Changing a nanobody against a PqqD family protein

The target was a PqqD family protein from Halioglobus sp.

Target sequence: MPEAESRDRIALSSRLRHRAVGDEGVLVHLDSGRVIVVNEVGLFIIQQLAKPISRADLVQAVVDEFEVGPQEAERDMECFLDELGGEQLLAADATDPVQ

Starting nanobody, numbered sequentially rather than by an antibody scheme: QVQLVESGGGLVQAGGSLRLSCAASGSPVSLLTIGWYRQAPGKQREVVATSDRGGRTNYADSVKGRFTISRDNDKNTVDLQMNNLKPEDTADYYCRALERLDPFASRLYWGQGTQVTVSS

Predicted complex (target, then binder):
């Protein structure tokens, strides 16, 4: 197999559990016990992160699904992903699934 | 970090009243969406009343006209006034807060609950 590229991909932490509740989602970090509720767009993003995905592809998926402006989607996505990272809900290193 | 502490539960006869209080710390209540939930023995937890950050309230049909949710920004509390109580109101009552993080996510907090028993 070719060596991993330097592309960054984003994936959920193995310590995250999530469940859809209607159009919303509930996220739980197994180690901290913190609970985060996400709206319809957030739930969609979490579902896309079931497998590693680039930030650009994730933004495009949101734009396609919700017909939002791409610049707004990028800003909101960046804020959302930063918050998830700060809550340790993203994998620390998901730059290639060669692990 | 937001913490929630409920108080005011107890034993009351049918037709009586109780006032539950949810004291918040770590955030002004004006920045939180806060609600009261309850769970009777053997049942799923259900919403009773909610108050969003804009002050809009919503009530379960079973409590409309009897229960009133209110905020006190000075005391940093959200109270549930429960009037004309019925035996079916017997439950553990929980305060829940949502702290907005970003346009897609909120952090969820629960209090430890307070028991309400309404006797016939």
């Amino acid at each position: 197999m070719p060596e991993a590229e330097s592309r960054d991909r984003i994936a959920l932490s193995s310590r995250l559990r999530h469940r859809a509740v209607g159009d919303e989602g509930v996220l739980v970090h197994l180690d901290s016990g913190r609970v985060i509720v996400v709206n319809e767009v957030g739930l969609f993003i979490i579902q896309q992160l079931a497998k590693p995905i680039s930030r650009a592809d994730l933004v495009q998926a949101v734009v396609d699904e919700f017909e939002v402006g791409p610049q707004e989607a990028e800003r909101d996505m960046e804020c959302f992903l930063d918050e998830l990272g700060g809550e340790q809900l993203l994998a620390a290193d998901a730059t290639d699934p060669v692990q | 970090q937001v913490q929630l502490v409920e108080s005011g539960g107890g034993l009351v006869q049918a037709g009586g009243s109780l006032r539950l209080s949810c004291a918040a710390s770590g955030s002004p209540v004006s920045l939180l969406t806060i609600g009261w939930y309850r769970q009777a023995p053997g049942k799923q937890r259900e919403v009773v009343a909610t108050s969003d950050r804009g002050g809009r309230t919503n009530y379960a049909d079973s409590v409309k006209g009897r229960f009133t949710i209110s905020r006190d920004n000075d005391k940093n509390t959200v109270d549930l006034q429960m009037n004309n109580l019925k035996p079916e109101d017997t439950a553990d009552y929980y305060c829940r807060a949502l702290e907005r993080l970003d346009p897609f996510a909120s952090r969820l907090y629960w209090g430890q609950g307070t028991q309400v028993t309404v006797s016939s």

All structures and binding effects described here came from computation, not from experiment.

The first candidate, L108H in the nanobody's CDR3 loop, was far less likely to bind, by the model. L108 had formed a backbone hydrogen bond with target V35 and rested against V35 and V37. The variant could not be placed reliably, but polar histidine plausibly suited those valines poorly. The starting sequence remained the working design.

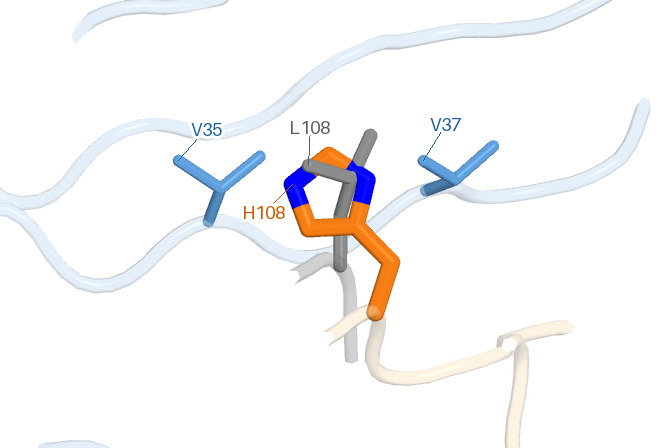
L108H beside target V35 and V37, with the old side chain gray, the new one orange and target residues blue. The close-ups each come from a single predicted structure, whose polar contacts are dashed; a bond that most other predictions lack is treated as absent in the text.

With R107T/L108A, predicted affinity was much lower. Binder R107 had made a salt bridge with target E87, though it also lay near the like charge of target R34. The changes removed that charge and most of the side chain covering the valines. No dependable complex emerged, and neither change could be blamed alone.

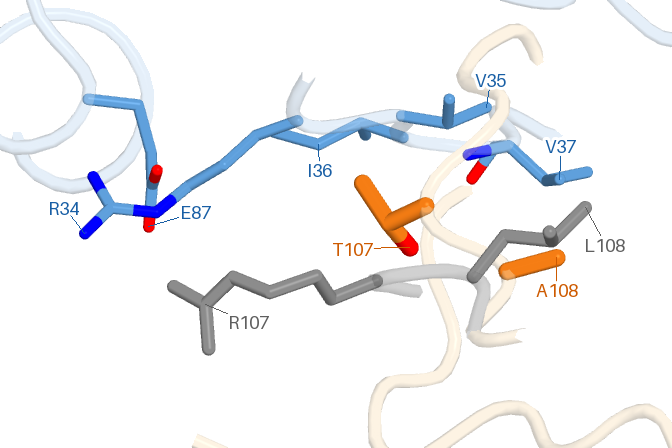
R107T/L108A overlaid on the earlier pose, near target R34, V35, V37 and E87.

L98Y/F104E was predicted to be severely damaging. Binder L98 had touched target V37, while F104 had nestled among target N39, V41, G42, I45, D76 and F80. The new arrangement was uncertain, but glutamate would probably be costly in a largely nonpolar pocket bordered by an aspartate.

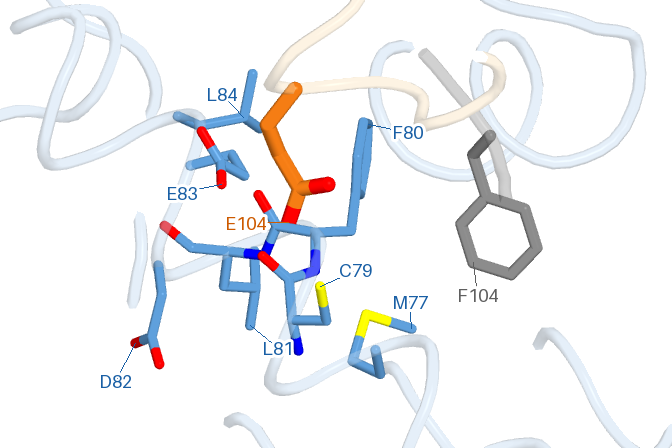
F104E overlaid on the earlier pose, with target M77, F80 and E83.

F104R/L108F was computed to be strongly unfavorable. It put a positive charge where the binder's ring had filled the pocket, and a bulkier group where leucine had met target V35 and V37. Either might have spoiled the fit, and there was no trustworthy structure to distinguish them.

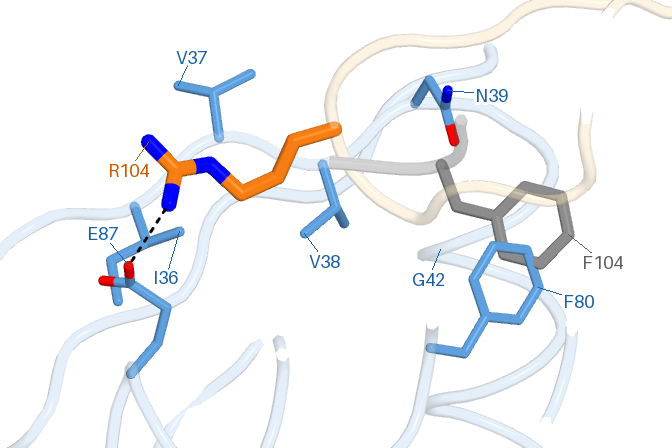
F104R with target N39, G42 and F80.

D102Y alone made predicted affinity much lower. Binder D102 had lain against target F80, seemingly a good neighbor for another ring, yet the model found no convincing placement. Tyrosine may have been too large for this part of the loop.

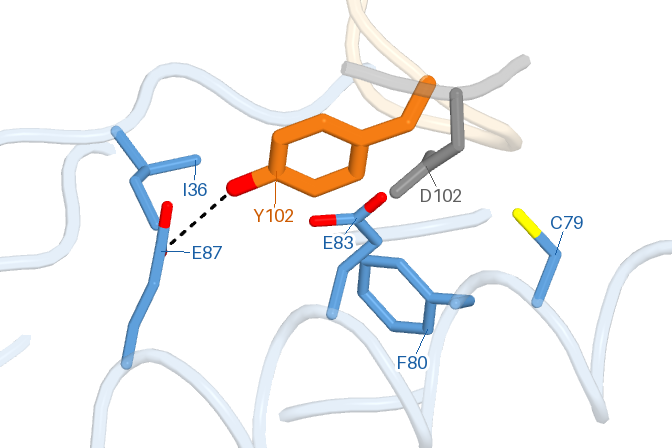
D102Y near target C79, F80 and E83.

The F104Y/L108A candidate was more likely to bind, by the model, and became the working design. Y104 kept the backbone hydrogen bond with target N39 and the packing against V41, G42, I45, D76 and F80, though it no longer packed against N39. A108 retained its backbone bond to target V35 but gave up V37, and a salt bridge appeared between binder R96 and target E24. Tyrosine preserved the aromatic plug, and the smaller alanine may have let that bridge form, but their contributions were not separated.

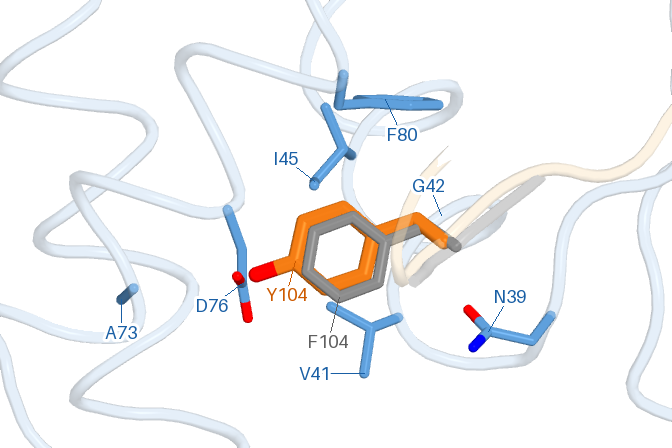
F104Y among target N39, V41, G42, I45, D76 and F80.

P103T/Y104H was predicted to be tolerated, with about the same affinity. T103 kept proline's backbone bond to target N39 but lost its contact with D76. H104 no longer reached target G42, I45 or D76, but added a hydrogen bond and packing with N39, while binder L101 picked up target E87. These gains perhaps offset the losses. The changes were not carried forward.

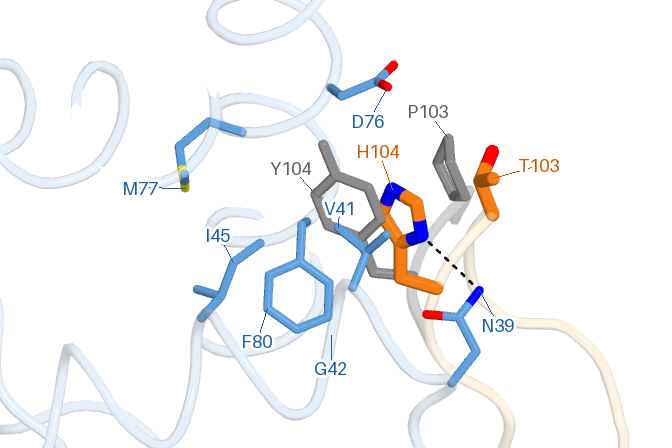
P103T/Y104H with target N39, V41, D76 and F80.

Y104K/A105P left the nanobody far less likely to bind, by the model, with no reliable bound structure. Lysine replaced the pocket-filling ring with a flexible, charged chain. Proline, replacing an alanine that had touched target F80, may also have strained the backbone between the bonds to target N39 and V37.

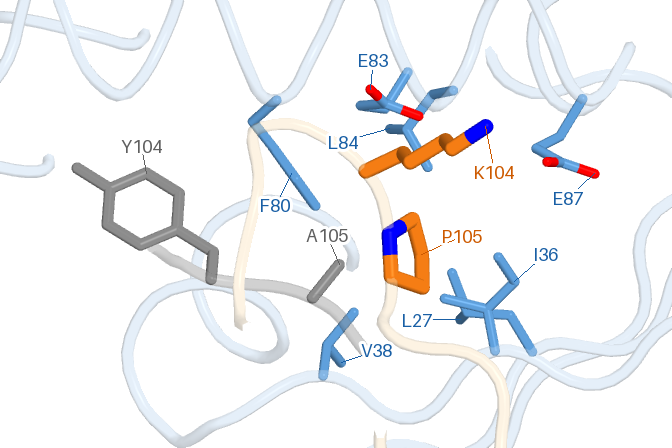
Y104K/A105P overlaid on the earlier pose, with target I36, V38 and F80.

For P103R/S106Y, predicted affinity was essentially unchanged. R103 added salt bridges to target E72 and D76, and both positions kept their backbone bonds, 103 to target N39 and 106 to V37. Salt bridges often barely repay the cost of taking charges out of water, which might explain the lack of gain. The working design stayed as it was.

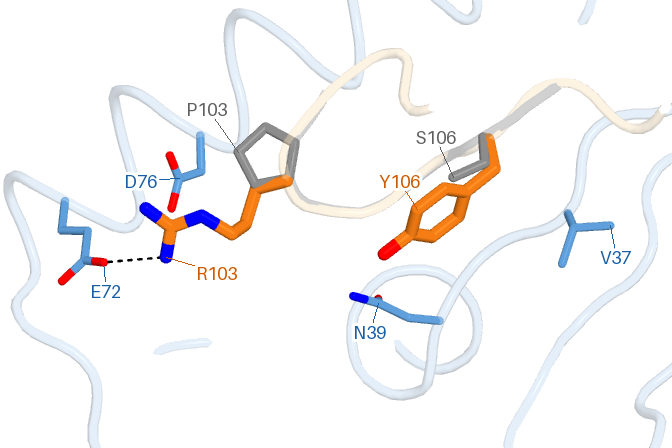
P103R/S106Y with target V37, N39, E72 and D76.

Y104G was predicted to be highly damaging. Glycine removed the entire side chain that had lain against target V41, G42, I45, D76 and F80, and the binder could no longer be positioned with confidence. This single change gave the clearest sign that the ring anchored the interface.

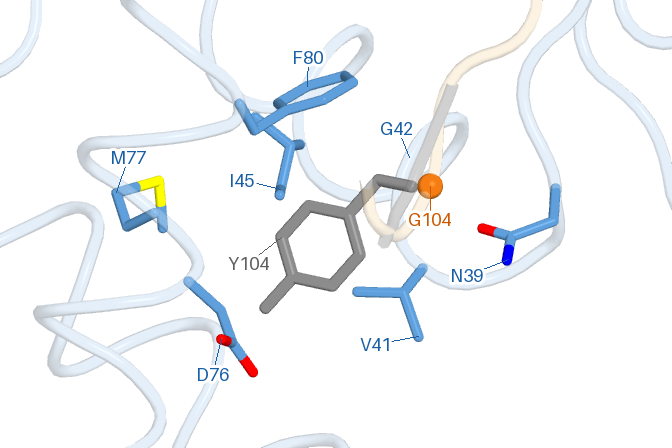
Y104G among target V41, G42, I45 and F80.

L98V/A105F was computed to be very unfavorable. It shortened the binder side chain touching target V37 and greatly enlarged the one touching F80. Lost reach and crowding were both possible causes, but the resulting geometry was too uncertain to tell.

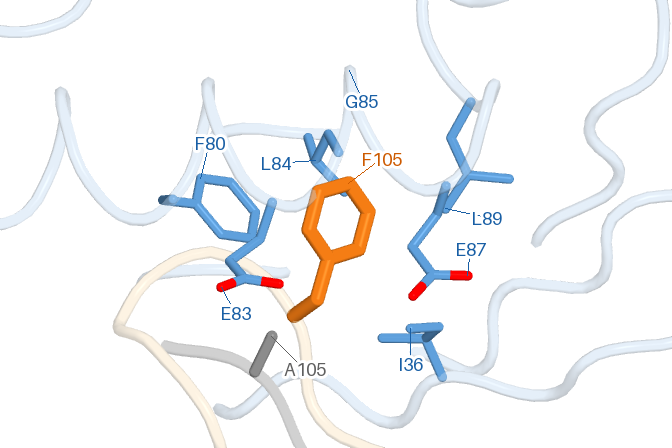
A105F overlaid on the earlier pose, near target I36, F80 and L84.

A105S was predicted to be advantageous and joined the working design. Serine sat against target F80 just as alanine had. It stayed small while adding a hydroxyl, but no new hydrogen bond appeared, so the contacts did not explain the gain.

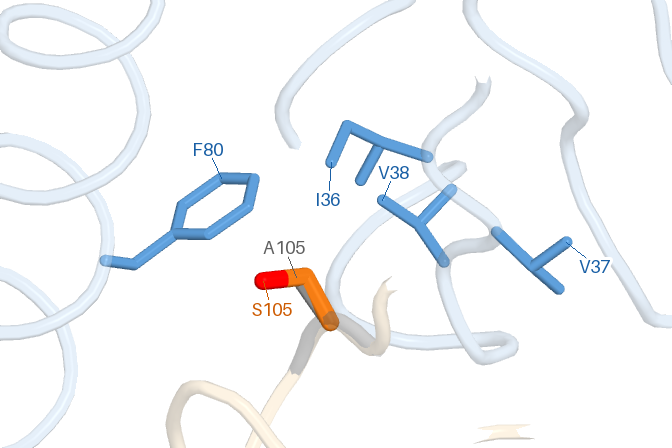
A105S beside target V38 and F80.

With P103W/A108L, predicted affinity was far lower. W103 added a hydrogen bond to target D76, the restored leucine covered target V35 and V37, and binder Y104 regained packing against N39. However, binder R96 lost its bridge to target E24, and binder D102 lost a contact it had acquired with target C79. Those losses may have outweighed the local gains.

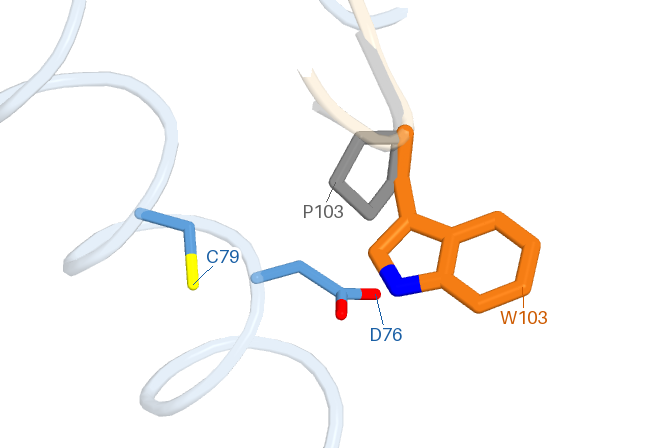
P103W with target D76 and C79.

The A108S candidate was much less likely to bind, by the model. The backbone bond to target V35 survived, but the bridge from binder R96 to target E24 again disappeared. Alanine at 108 thus seemed to support that bridge in a way that neither larger leucine nor polar serine did.

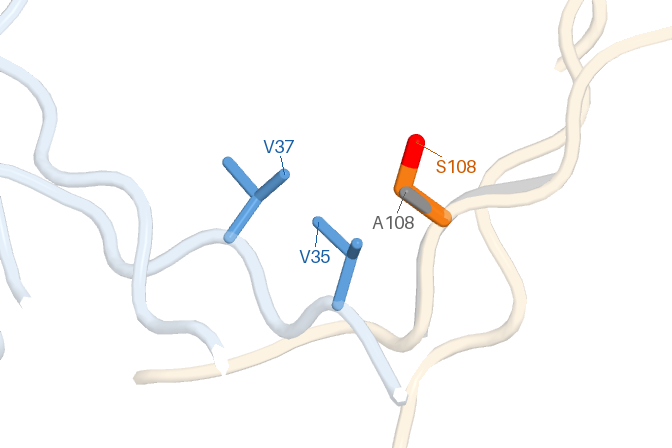
A108S beside target V35 and V37.

L98Y/D102Y was computed to be sharply unfavorable. In the working design, L98 touched target V37, and D102 lay along the target helix at C79, F80 and E83. No credible complex was obtained. Since D102Y had already been predicted to be damaging alone, this said little about tyrosine at 98.

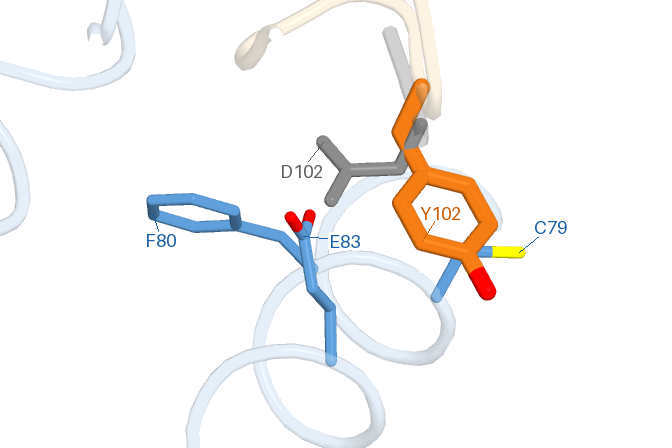
D102Y with target C79, F80 and E83.

L101F/S105G gave a much lower predicted affinity. Binder L101 had rested on target E83, and S105 on F80. A bulkier ring or a looser backbone might have disturbed the loop, although the model offered no firm placement to confirm either.

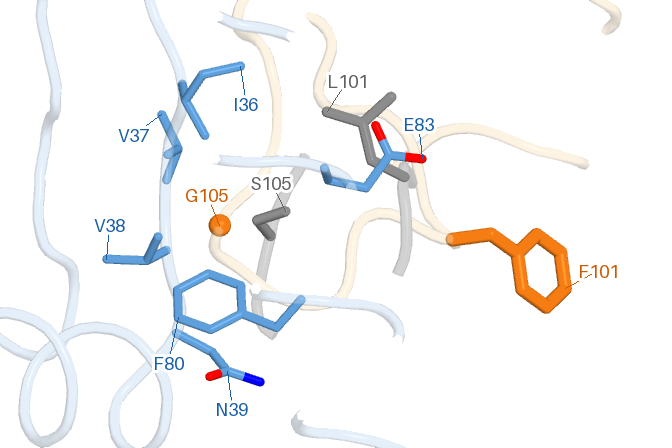
L101F/S105G overlaid on the earlier pose, with target I36, F80 and E83.

D102T/R107T was computed to be favorable, and both changes were kept. T102 maintained the contacts with target C79, F80 and E83 while removing a negative charge near E83. T107 gave up the salt bridge to target E87 but made a hydrogen bond to R34, where two positive charges had been close. Binder L101 also gained target I36, and P103 gained C79. Relief of repulsion was a plausible cause, though neither change was isolated. R107T and L108A had fared badly together in the starting sequence, so their effect apparently depended on the rest of the loop.

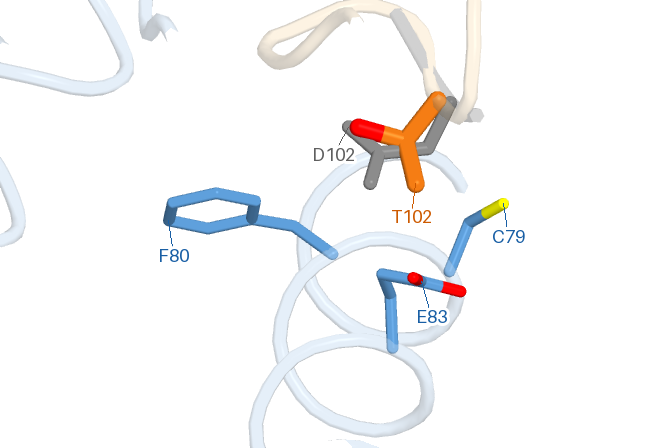
D102T beside target C79, F80 and E83.

This candidate, carrying D102T/F104Y/A105S/R107T/L108A, was the best overall, with a predicted affinity far higher than at the start.

Final sequence: QVQLVESGGGLVQAGGSLRLSCAASGSPVSLLTIGWYRQAPGKQREVVATSDRGGRTNYADSVKGRFTISRDNDKNTVDLQMNNLKPEDTADYYCRALERLTPYSSTAYWGQGTQVTVSS

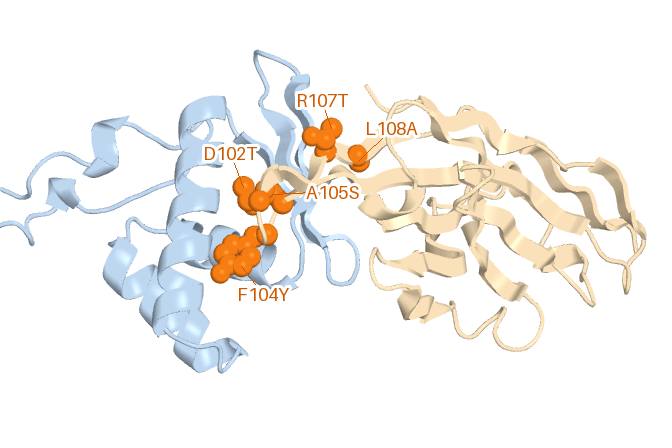
The final complex, with the target pale blue, the binder pale orange and side chains that differ from the start as orange spheres.

Taken together, the predictions favored a CDR3 held by backbone hydrogen bonds from binder 103 and 104 to target N39, and from 106 to V37. They favored an aromatic ring at binder 104, tyrosine in the best design, in the pocket lined by target V41, G42, I45 and F80. Around it they preferred compact, uncharged side chains: serine at 105, threonines together at 102 and 107, and alanine at 108, which accompanied the bridge from binder R96 to target E24. Leucines stayed at 98 and 101, although replacements were tried only alongside other changes, while 103 and 106 showed some latitude. The changes to avoid, by the model, were glycine at 104, tyrosine at 102, and histidine or serine at 108. Charge at 104 and proline, phenylalanine or glycine at 105 also looked risky, on the weaker evidence of paired changes.